# Mutations in an antibody Fv directed at a YopX domain protein

The target was the YopX protein domain-containing protein from Nitunavirus.

Target sequence (residues written without a prefix): MIPIRVWDQQNHMMHYLSDDPVALTVTISDDSWFLGHGHYGLVTDYNSGALMLGTDQFDTGDRELTKGDRIYANDIVLQEEQAPGNPTGILKIVGIVKMLDGAWVIDTGSEAVPLFSETATNTILGDVFTTPYLTEALGCERQQKYS

Starting Fv (heavy chain H: and light chain L:, each numbered sequentially): VH: QVQLVQSGAEVKKPGSSVKVSCKASGYNFKKHILHWVRQAPGQGLEWIGYILPTVDLIEYNQKFKDKATITADESTNTAYMELSSLRSEDTAVYYCARIGEESNYWGQGTLVTVSS VL: DIQMTQSPSTLSASVGDRVTITCSASSSLYNVHWYQQKPGKAPKLLIYTTNKLQSGVPARFSGSGSGTEFTLTISSLQPDDFATYYCHQEYGEPFTFGQGTKVEVK

Modelled complex:
């Protein structure tokens, strides 16, 4: 099953379908979608919200060597990798998770790197909807090139 | 279990400095924003700033930018806040906290008293 | 800066009273959070995301509002509820609290 979460602009909240699997449904057509609460009502739709797919990647949990939370589109992620040839050096990038050309990437605002890496770890720092201040503070908003 | 344990109360003279510590346990310290908040006697809560250790992000309320210096030591899971050039109006209880949606973890507070 | 203004600043009430505290923001917000603080204690989260009760918070507490106007309601005041209450926004830096509302015994 493809994991889904939905940002609800009117109520300013994130809905994870896994959190209420009995009551929440998503209906999708070619260019539209809506989130319903059971059979009784519209929660939000493509005009007033954002539908996001979950990746098959998870962040590092609060416990060592355990999976944390699933990474979704529009998550703000830190990727860390041991520097090649320098075992004390850590390569760090920060960006927003997006689908680009059929692949999940971390978009730093100036470049895009693969989300999937066997040699790196990912940490969810927040997301563009619930923690929008982090995108500016971390410099990963889309900005003018080379500025 | 998440726990934030702060250093003890301090009595300081005007013009000196103080460094308050906040030792975290029960969660991945470097992955989460840790806030500093103050409360002067009989007054409300004021946000001072935060640190996100894993990316070395430190943000200050502009009011406190020249007063407070926030740091962290990831090897000891400890955050610090240093107050410089202390004045009597800096007398307050200083809290560290994980604040956010559903998050409610506060240190016990550190009373800093500035008197001549 | 987003200013958070609470009303009233002090409220005298009796056990059993319905208490309503308002929080006005200088800019439109997604949500506010409500904290309770008793003397000598750290603040305790009551309501997050405007209207969601934190675990362990009695059902007599409720929150509502949107945009620039938010409320905290205690439907039937209990002895444990005499405290100071703060609204808080995390939408934009600097993160700000309301000035507080002290609920005291009449």
């Amino acid at each position: 099953m493809i994991p889904i979460r939905v940002w609800d602009q009117q109520n300013h909240m994130m809905h994870y379908l896994s959190d209420d699997p009995v009551a929440l449904t998503v209906t999708i057509s070619d260019d539209s979608w809506f989130l319903g609460h059971g059979h009784y009502g519209l929660v939000t739709d493509y005009n007033s919200g954002a539908l996001m797919l979950g990746t098959d990647q998870f962040d590092t949990g609060d416990r060592e060597l355990t999976k944390g939370d699933r990474i979704y589109a529009n998550d703000i992620v830190l990727q860390e990798e041991q520097a090649p040839g320098n075992p004390t050096g850590i390569l760090k990038i920060v960006g927003i998770v997006k689908m680009l050309d059929g692949a999940w990437v971390i978009d730093t605002g100036s470049e895009a790197v693969p989300l999937f890496s066997e040699t790196a770890t990912n940490t969810i720092l927040g997301d563009v909807f619930t923690t929008p201040y982090l995108t500016e503070a971390l410099g990963c908003e889309r900005q003018q090139k080379y500025s | 279990q998440v726990q934030l344990v702060q250093s003890g109360a301090e009595v300081k003279k005007p013009g000196s400095s103080v460094k308050v510590s906040c030792k975290a346990s029960g969660y991945n310290f470097k992955k989460h924003i840790l806030h500093w908040v103050r409360q002067a006697p009989g007054q409300g809560l004021e946000w001072i700033g935060y640190i996100l250790p894993t990316v070395d992000l430190i943000e200050y309320n502009q009011k406190f930018k020249d007063k407070a210096t926030i740091t962290a030591d990831e090897s000891t899971n400890t955050a610090y806040m240093e107050l410089s050039s202390l004045r009597s109006e800096d007398t307050a209880v200083y809290y560290c906290a994980r604040i956010g949606e559903e998050s409610n973890y506060w240190g016990q507070g550190t009373l800093v008293t500035v008197s001549s | 800066d987003i200013q958070m203004t609470q009303s009233p600043s002090t409220l005298s009430a009796s056990v059993g009273d319905r208490v309503t505290i308002t929080c006005s923001a200088s800019s439109s917000l997604y949500n506010v959070h409500w904290y309770q603080q008793k003397p000598g204690k750290a603040p305790k989260l009551l309501i997050y995301t405007t209207n969601k009760l934190q675990s362990g918070v009695p059902a007599r507490f409720s929150g509502s509002g949107s945009g620039t106007e938010f409320t905290l309601t205690i439907s039937s005041l209990q002895p444990d509820d005499f405290a100071t209450y703060y609204c808080h926004q995390e939408y934009g830096e600097p993160f700000t609290f309301g000035q507080g509302t002290k609920v005291e015994v009449k």

Every structure and outcome here came from computational prediction, with no assay behind any of them.

## H:Y50->Q, H:L52->A, L:L29->V and L:K52->R

The mutant combining H:Y50->Q, H:L52->A, L:L29->V and L:K52->R ranked lower than the starting design, which was retained. In CDR-H2, H:Y50 had rested against the target's Y133 and H:L52 against L125. L:K52 in CDR-L2 had touched M13, while L:L29 in CDR-L1 had no consistent contact.

The mutant could not be placed reliably on the target, so its new contacts were unknown. Losing an aromatic ring and most of a leucine plausibly removed useful nonpolar surface, but no one mutation could be blamed.

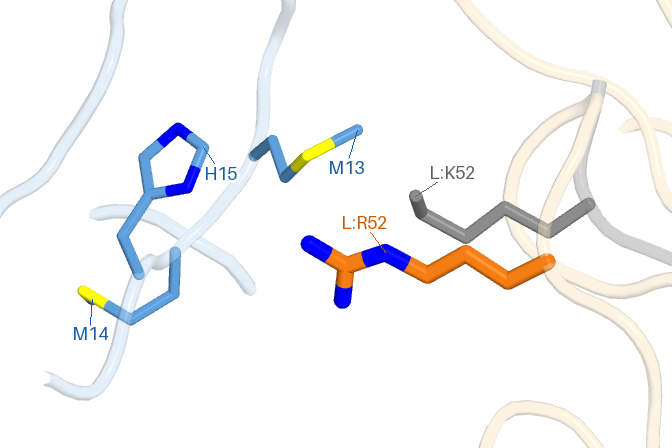
L:K52->R near the target's M13, M14 and H15, with the old side chain in gray, the new one in orange and target residues in blue. These views use one predicted model apiece and draw its polar contacts as dashes; a bond that most other predictions lack is treated as absent in the text.

## L:Y30->S

With L:Y30->S in CDR-L1, predicted binding was stronger, and this mutant became the best design so far. The tyrosine had lain against H12, whereas the serine sat against W7 and T130. L:N31 lost its hydrogen bond to the backbone of H12, but H:E59 reached A137 and L:E93 reached Y133.

Because contacts changed in both chains, the likely explanation was that removing a bulky ring let the whole Fv settle differently.

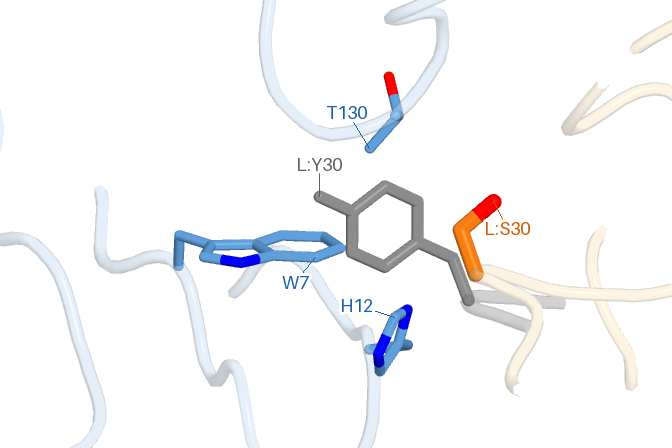
L:Y30->S with the target's W7, H12 and T130, the old binder overlaid on the new pose.

## H:T54->I

The mutation H:T54->I in CDR-H2 gave a better predicted binder and was carried forward. Threonine had touched L78 while its backbone made a hydrogen bond to K92. Isoleucine kept both interactions and also lay against E80.

Both residues branch at the beta carbon, but isoleucine is longer and lacks the hydroxyl. It probably made a better nonpolar partner for L78, and the hydrogen bond could survive because it belonged to the main chain.

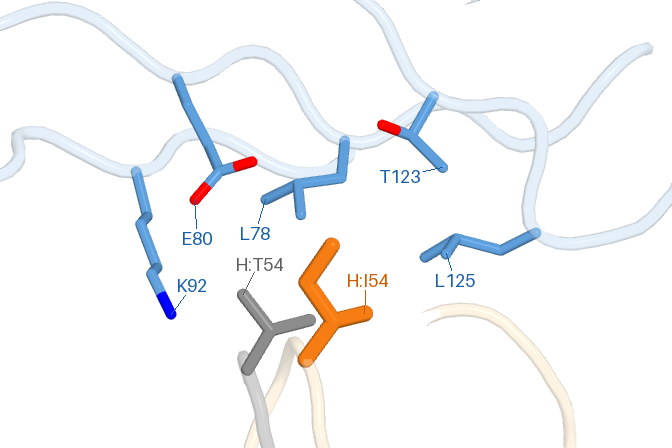
H:T54->I among the target's L78, E80, K92, T123 and L125.

## H:Y50->D, L:N31->L, L:N51->V and L:F95->E

Together, H:Y50->D, L:N31->L, L:N51->V and L:F95->E made the modelled interaction much weaker, and none was kept. H:Y50 and, from CDR-L3, L:F95 had both met Y133, and neither acidic replacement held a contact. In CDR-L1, L:L31 still touched H12 but could not form the asparagine's hydrogen bond. L:51 in CDR-L2 made no lasting contact in either form.

Stripping these aromatic partners from Y133 was the most plausible cause, since carboxylates are costly to bury and offer little surface to a ring. The mutations were not tested separately, however.

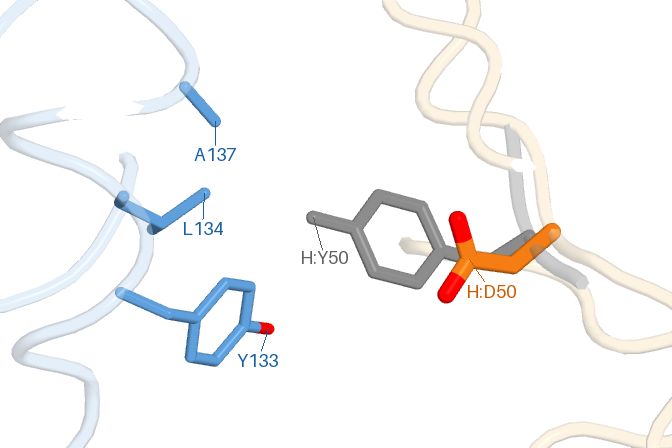
H:Y50->D beside the target's Y133, L134 and A137.

## H:V55->I

After H:V55->I in CDR-H2, predicted binding was about the same, so valine stayed. It had touched L78 and L138. Isoleucine touched L78 and L125, and H:L52 also gained contact with L125. The extra carbon seemed to redistribute packing among the target's leucines without a net benefit.

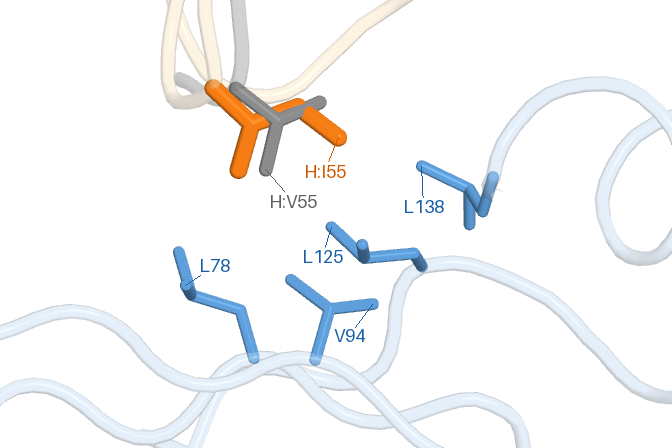
H:V55->I with the target's L78, V94, L125 and L138.

## H:E101->D

The CDR-H3 mutant H:E101->D ranked level with the best design so far and was not adopted. Glutamate had only grazed H12 and T130, and the shorter aspartate made no consistent contact. Such a marginal interaction apparently cost little to lose.

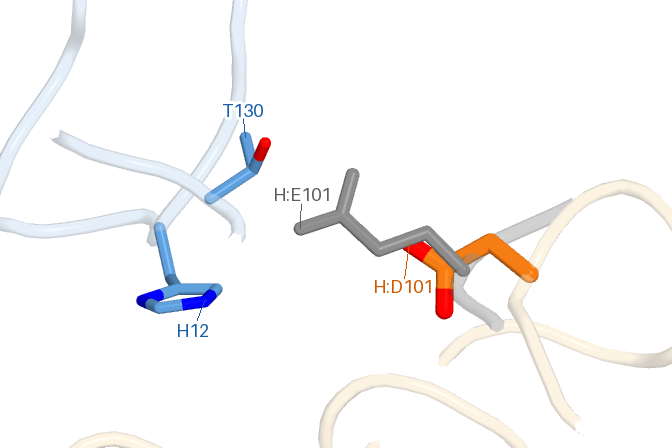
H:E101->D near the target's H12 and T130.

## H:N28->S

H:N28->S in CDR-H1 left the modelled interaction essentially unchanged, and asparagine was retained. Both side chains rested against D62, in a target loop. Either small polar residue seemed adequate beside this acidic group.

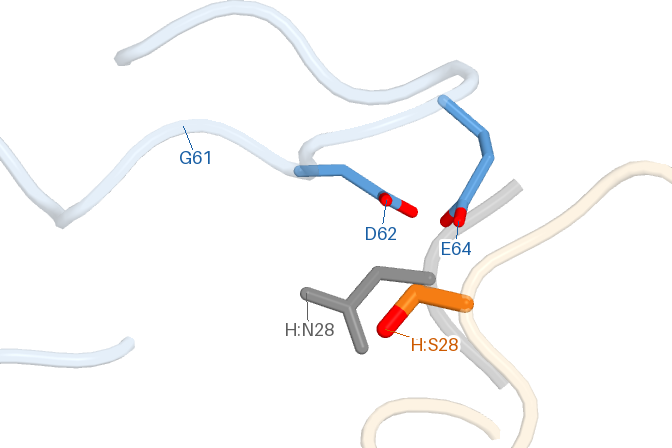
H:N28->S beside the target's G61, D62 and E64.

## H:I54->F

The mutant carrying H:I54->F was expected to be a much weaker binder and was discarded. Phenylalanine kept the contacts with L78 and E80 and the backbone hydrogen bond to K92, and it added packing against K92. H:K30 and H:K31 even gained salt bridges to E80. Meanwhile, H:N28 left D62 and H:V55 left L138.

The contacts alone did not explain so large a drop. The rigid ring may have been too bulky for a site that accommodated threonine and isoleucine, displacing its neighbors.

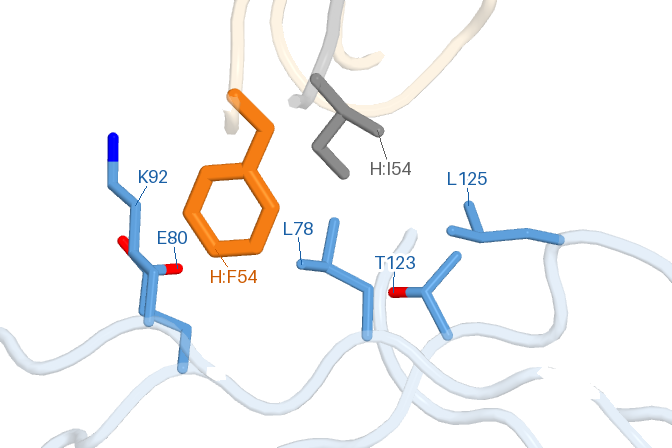
H:I54->F among the target's L78, E80, K92, T123 and L125.

## L:T49->N

Making L:T49->N in CDR-L2 produced neither a better nor a poorer predicted binder, and threonine stayed. Its packing against H12 dwindled to a glancing touch with asparagine, while H:K31 gained a hydrogen bond to the backbone of G61. The changes either offset each other or mattered little.

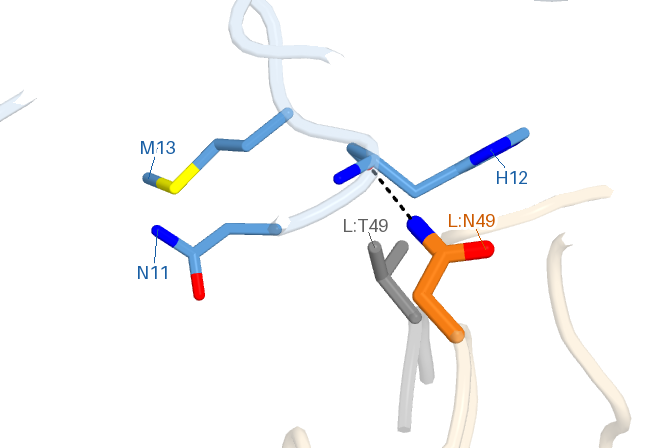
L:T49->N near the target's N11, H12 and M13.

## H:N28->Y, H:K31->T, H:I33->V and H:V55->I

With H:N28->Y, H:K31->T, H:I33->V and H:V55->I, predicted binding was weaker, so the best design so far stood. In CDR-H1, H:K31 had hydrogen-bonded to the backbone of T60 and touched T123, and threonine did neither. H:I33 had packed against Y133 and L134, which valine only skimmed. H:Y28 added E64 to the contact with D62, and H:I55 touched L78, V94 and L125 but not L138. The pose shifted, and H:L57 also lost L138.

Since H:V55->I had been neutral alone, suspicion fell on the CDR-H1 mutations, particularly the shortened side chains at H:31 and H:33.

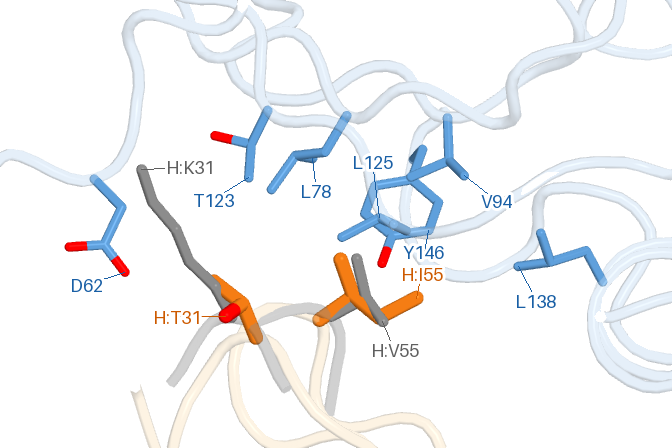
H:V55->I and H:K31->T with the target's D62, L78, V94, T123, L125, L138 and Y146.

## H:K31->R, H:V55->I, H:E101->Y and L:K52->R

The combination of H:K31->R, H:V55->I, H:E101->Y and L:K52->R ranked about the same as the best design so far and was set aside. H:R31 exchanged the hydrogen bond to T60 for a salt bridge with D59 and stayed against T123. H:Y101 made firmer contact with T130, and L:R52 added a hydrogen bond to the backbone of H12 while still touching M13.

H:I55 again traded L138 for L125, and H:L57 lost L138 too. That loss may have cancelled the polar gains, or the new bonds may have been worth little in competition with water.

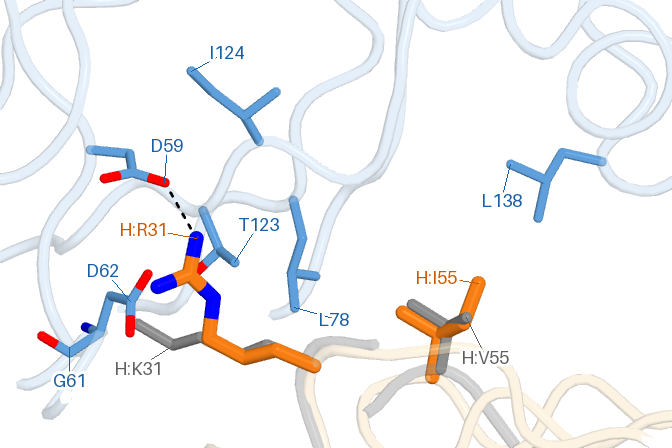
H:K31->R and H:V55->I with the target's D59, G61, D62, L78, T123, I124 and L138.

## H:K30->R, H:K31->R, H:V55->I and L:N31->S

When H:K30->R, H:K31->R, H:V55->I and L:N31->S were made together, the modelled interaction grew stronger, and this mutant became the best design so far. In CDR-H1, H:K30 had lacked a stable partner, but arginine formed a salt bridge with E80, although close to the like charge of K92. H:R31 gave up the bond to T60, paired with D59, hydrogen-bonded to the backbone of D62 and lay against D62 and T123. H:I55 now reached L125 while keeping L78 and L138. L:S31 touched H12 without the asparagine's hydrogen bond.

Arginine's long reach and broad guanidinium group suit an acidic surface. Yet H:K31->R and H:V55->I had already appeared in a neutral mutant, so the gain may have depended on the other two mutations or on the full combination.

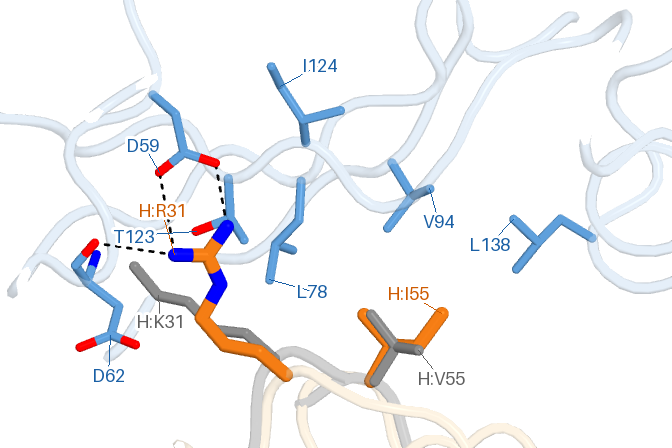
H:K31->R and H:V55->I with the target's D59, D62, L78, V94, T123, I124 and L138.

## H:G26->N, H:I55->M, L:T49->A and L:E90->N

H:G26->N, H:I55->M, L:T49->A and L:E90->N gave a mutant expected to bind about as well as the best design so far, and it was not kept. Flexible H:M55 preserved the contacts with L78, L125 and L138 and added V94. L:A49 still touched H12. H:26 in CDR-H1 remained without a steady partner, and L:90 in CDR-L3 still only brushed Y133.

Elsewhere, H:E101 gained a hydrogen bond to H12 as L:S30 lost its packing there. The leucine patch appeared to tolerate another aliphatic shape.

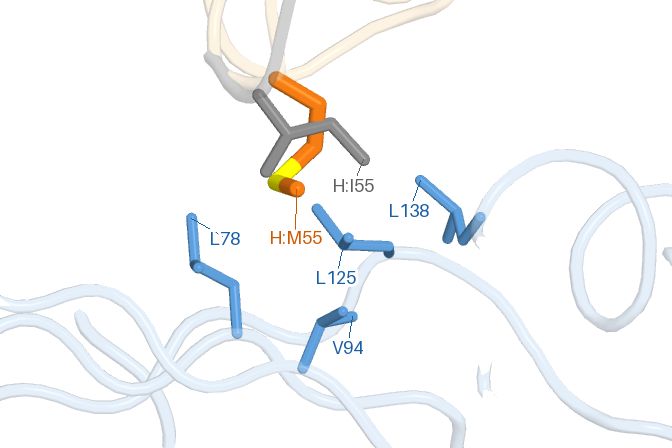
H:I55->M among the target's L78, V94, L125 and L138.

## H:I33->F

The single mutation H:I33->F made a far poorer predicted binder, so isoleucine was retained. In this design it had packed against Y133, whereas phenylalanine met L134 instead. New contacts between H:R31 and G61 and between L:E93 and Y133 did not compensate.

The size of the drop was not evident from these contacts. The larger ring probably fitted badly against the helix carrying Y133 and L134, even though it was hydrophobic.

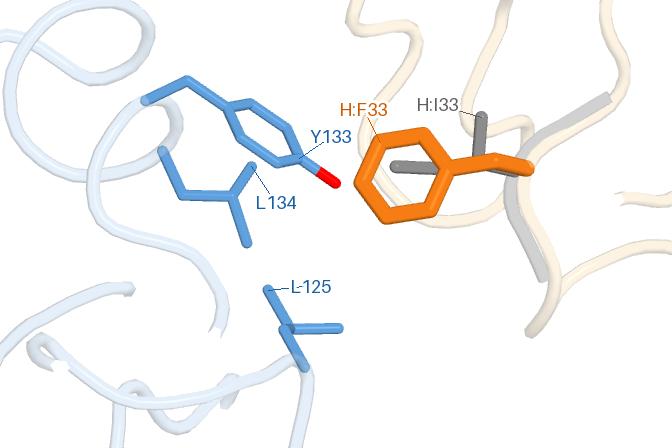
H:I33->F beside the target's L125, Y133 and L134.

## H:I55->T, H:L57->A, L:S30->D and L:E93->G

The mutant with H:I55->T, H:L57->A, L:S30->D and L:E93->G ranked lower and was dropped. In CDR-H2, H:T55 lost L78 and L125, and H:A57 lost A137, leaving both against L138 alone. L:S30 had by now come to hydrogen-bond with H12, and aspartate kept the touch but not the bond. L:G93 in CDR-L3 lost the glutamate's faint contacts with Y133 and A137.

Thinner coverage of the hydrophobic patch was a likely cause, although the light-chain mutations could have contributed.

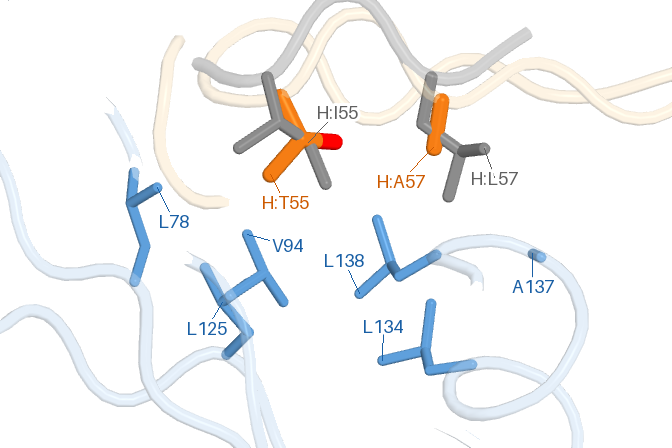
H:I55->T and H:L57->A with the target's L78, V94, L125, L134, A137 and L138.

## H:G26->W, H:Y27->M, H:N28->Y and L:S30->T

Predicted binding for the mutant bearing H:G26->W, H:Y27->M, H:N28->Y and L:S30->T was weaker, and these mutations were not kept. In CDR-H1, tryptophan at H:26 found no steady partner, like the glycine before it. H:Y27 had rested on L65, whereas methionine only grazed E64. H:Y28 touched D62 and L65 but lost the hydrogen bond that asparagine made to D62 in this design. L:T30 likewise touched H12 without serine's hydrogen bond.

The added bulk seemed not to repay the lost polar interactions, though the individual effects could not be separated.

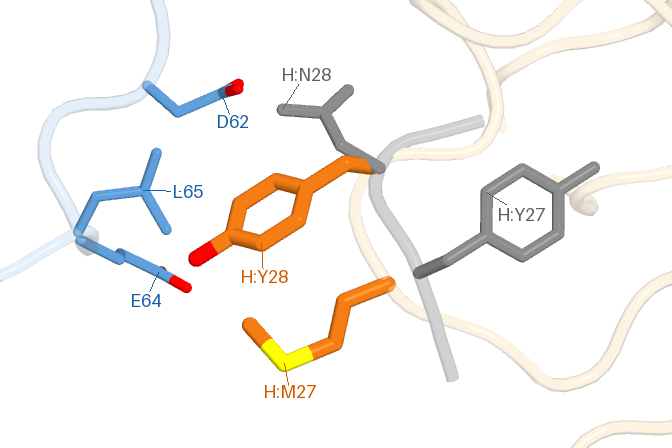
H:N28->Y and H:Y27->M near the target's D62, E64 and L65.

## The best design and what the predictions favored

The best design overall carried L:Y30->S, H:T54->I, H:K30->R, H:K31->R, H:V55->I and L:N31->S. It ranked far higher than the starting Fv, and its interface was predicted with moderate confidence.

Final sequence: VH: QVQLVQSGAEVKKPGSSVKVSCKASGYNFRRHILHWVRQAPGQGLEWIGYILPIIDLIEYNQKFKDKATITADESTNTAYMELSSLRSEDTAVYYCARIGEESNYWGQGTLVTVSS VL: DIQMTQSPSTLSASVGDRVTITCSASSSLSSVHWYQQKPGKAPKLLIYTTNKLQSGVPARFSGSGSGTEFTLTISSLQPDDFATYYCHQEYGEPFTFGQGTKVEVK

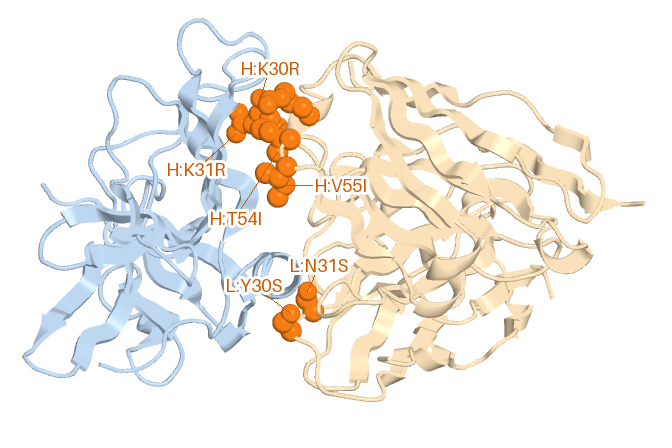
The whole final complex, with the target in pale blue, the binder in pale orange and side chains that differ from the start as orange spheres.

The predictions favored aliphatic side chains in CDR-H2, with H:L52, H:I54, H:I55 and H:L57 covering the target's L78, L125, A137 and L138. Isoleucine was the best residue tried at H:54, while H:55 tolerated valine, isoleucine or methionine. Around Y133, they favored H:I33 together with the aromatic H:Y50 and L:F95, although the evidence for the two rings came only from combined mutations.

On the polar side, the preferred design placed long basic residues at H:30 and H:31, facing E80 and D59, a small polar residue at H:28 beside D62, and H:Y27 against L65. Near H12, serine at L:30 was favored over tyrosine, with small residues alongside at L:31 and L:49.

The clearest thing to avoid was phenylalanine at H:33 or H:54, each of which sharply weakened predicted binding on its own. Mutants that put acids in place of the rings around Y133, trimmed the CDR-H2 hydrophobic residues, shortened H:31 and H:33, or placed tyrosine at H:28 also ranked lower. Added contacts alone did not ensure a higher rank, and the predictions appeared to favor side chains sized to their sites.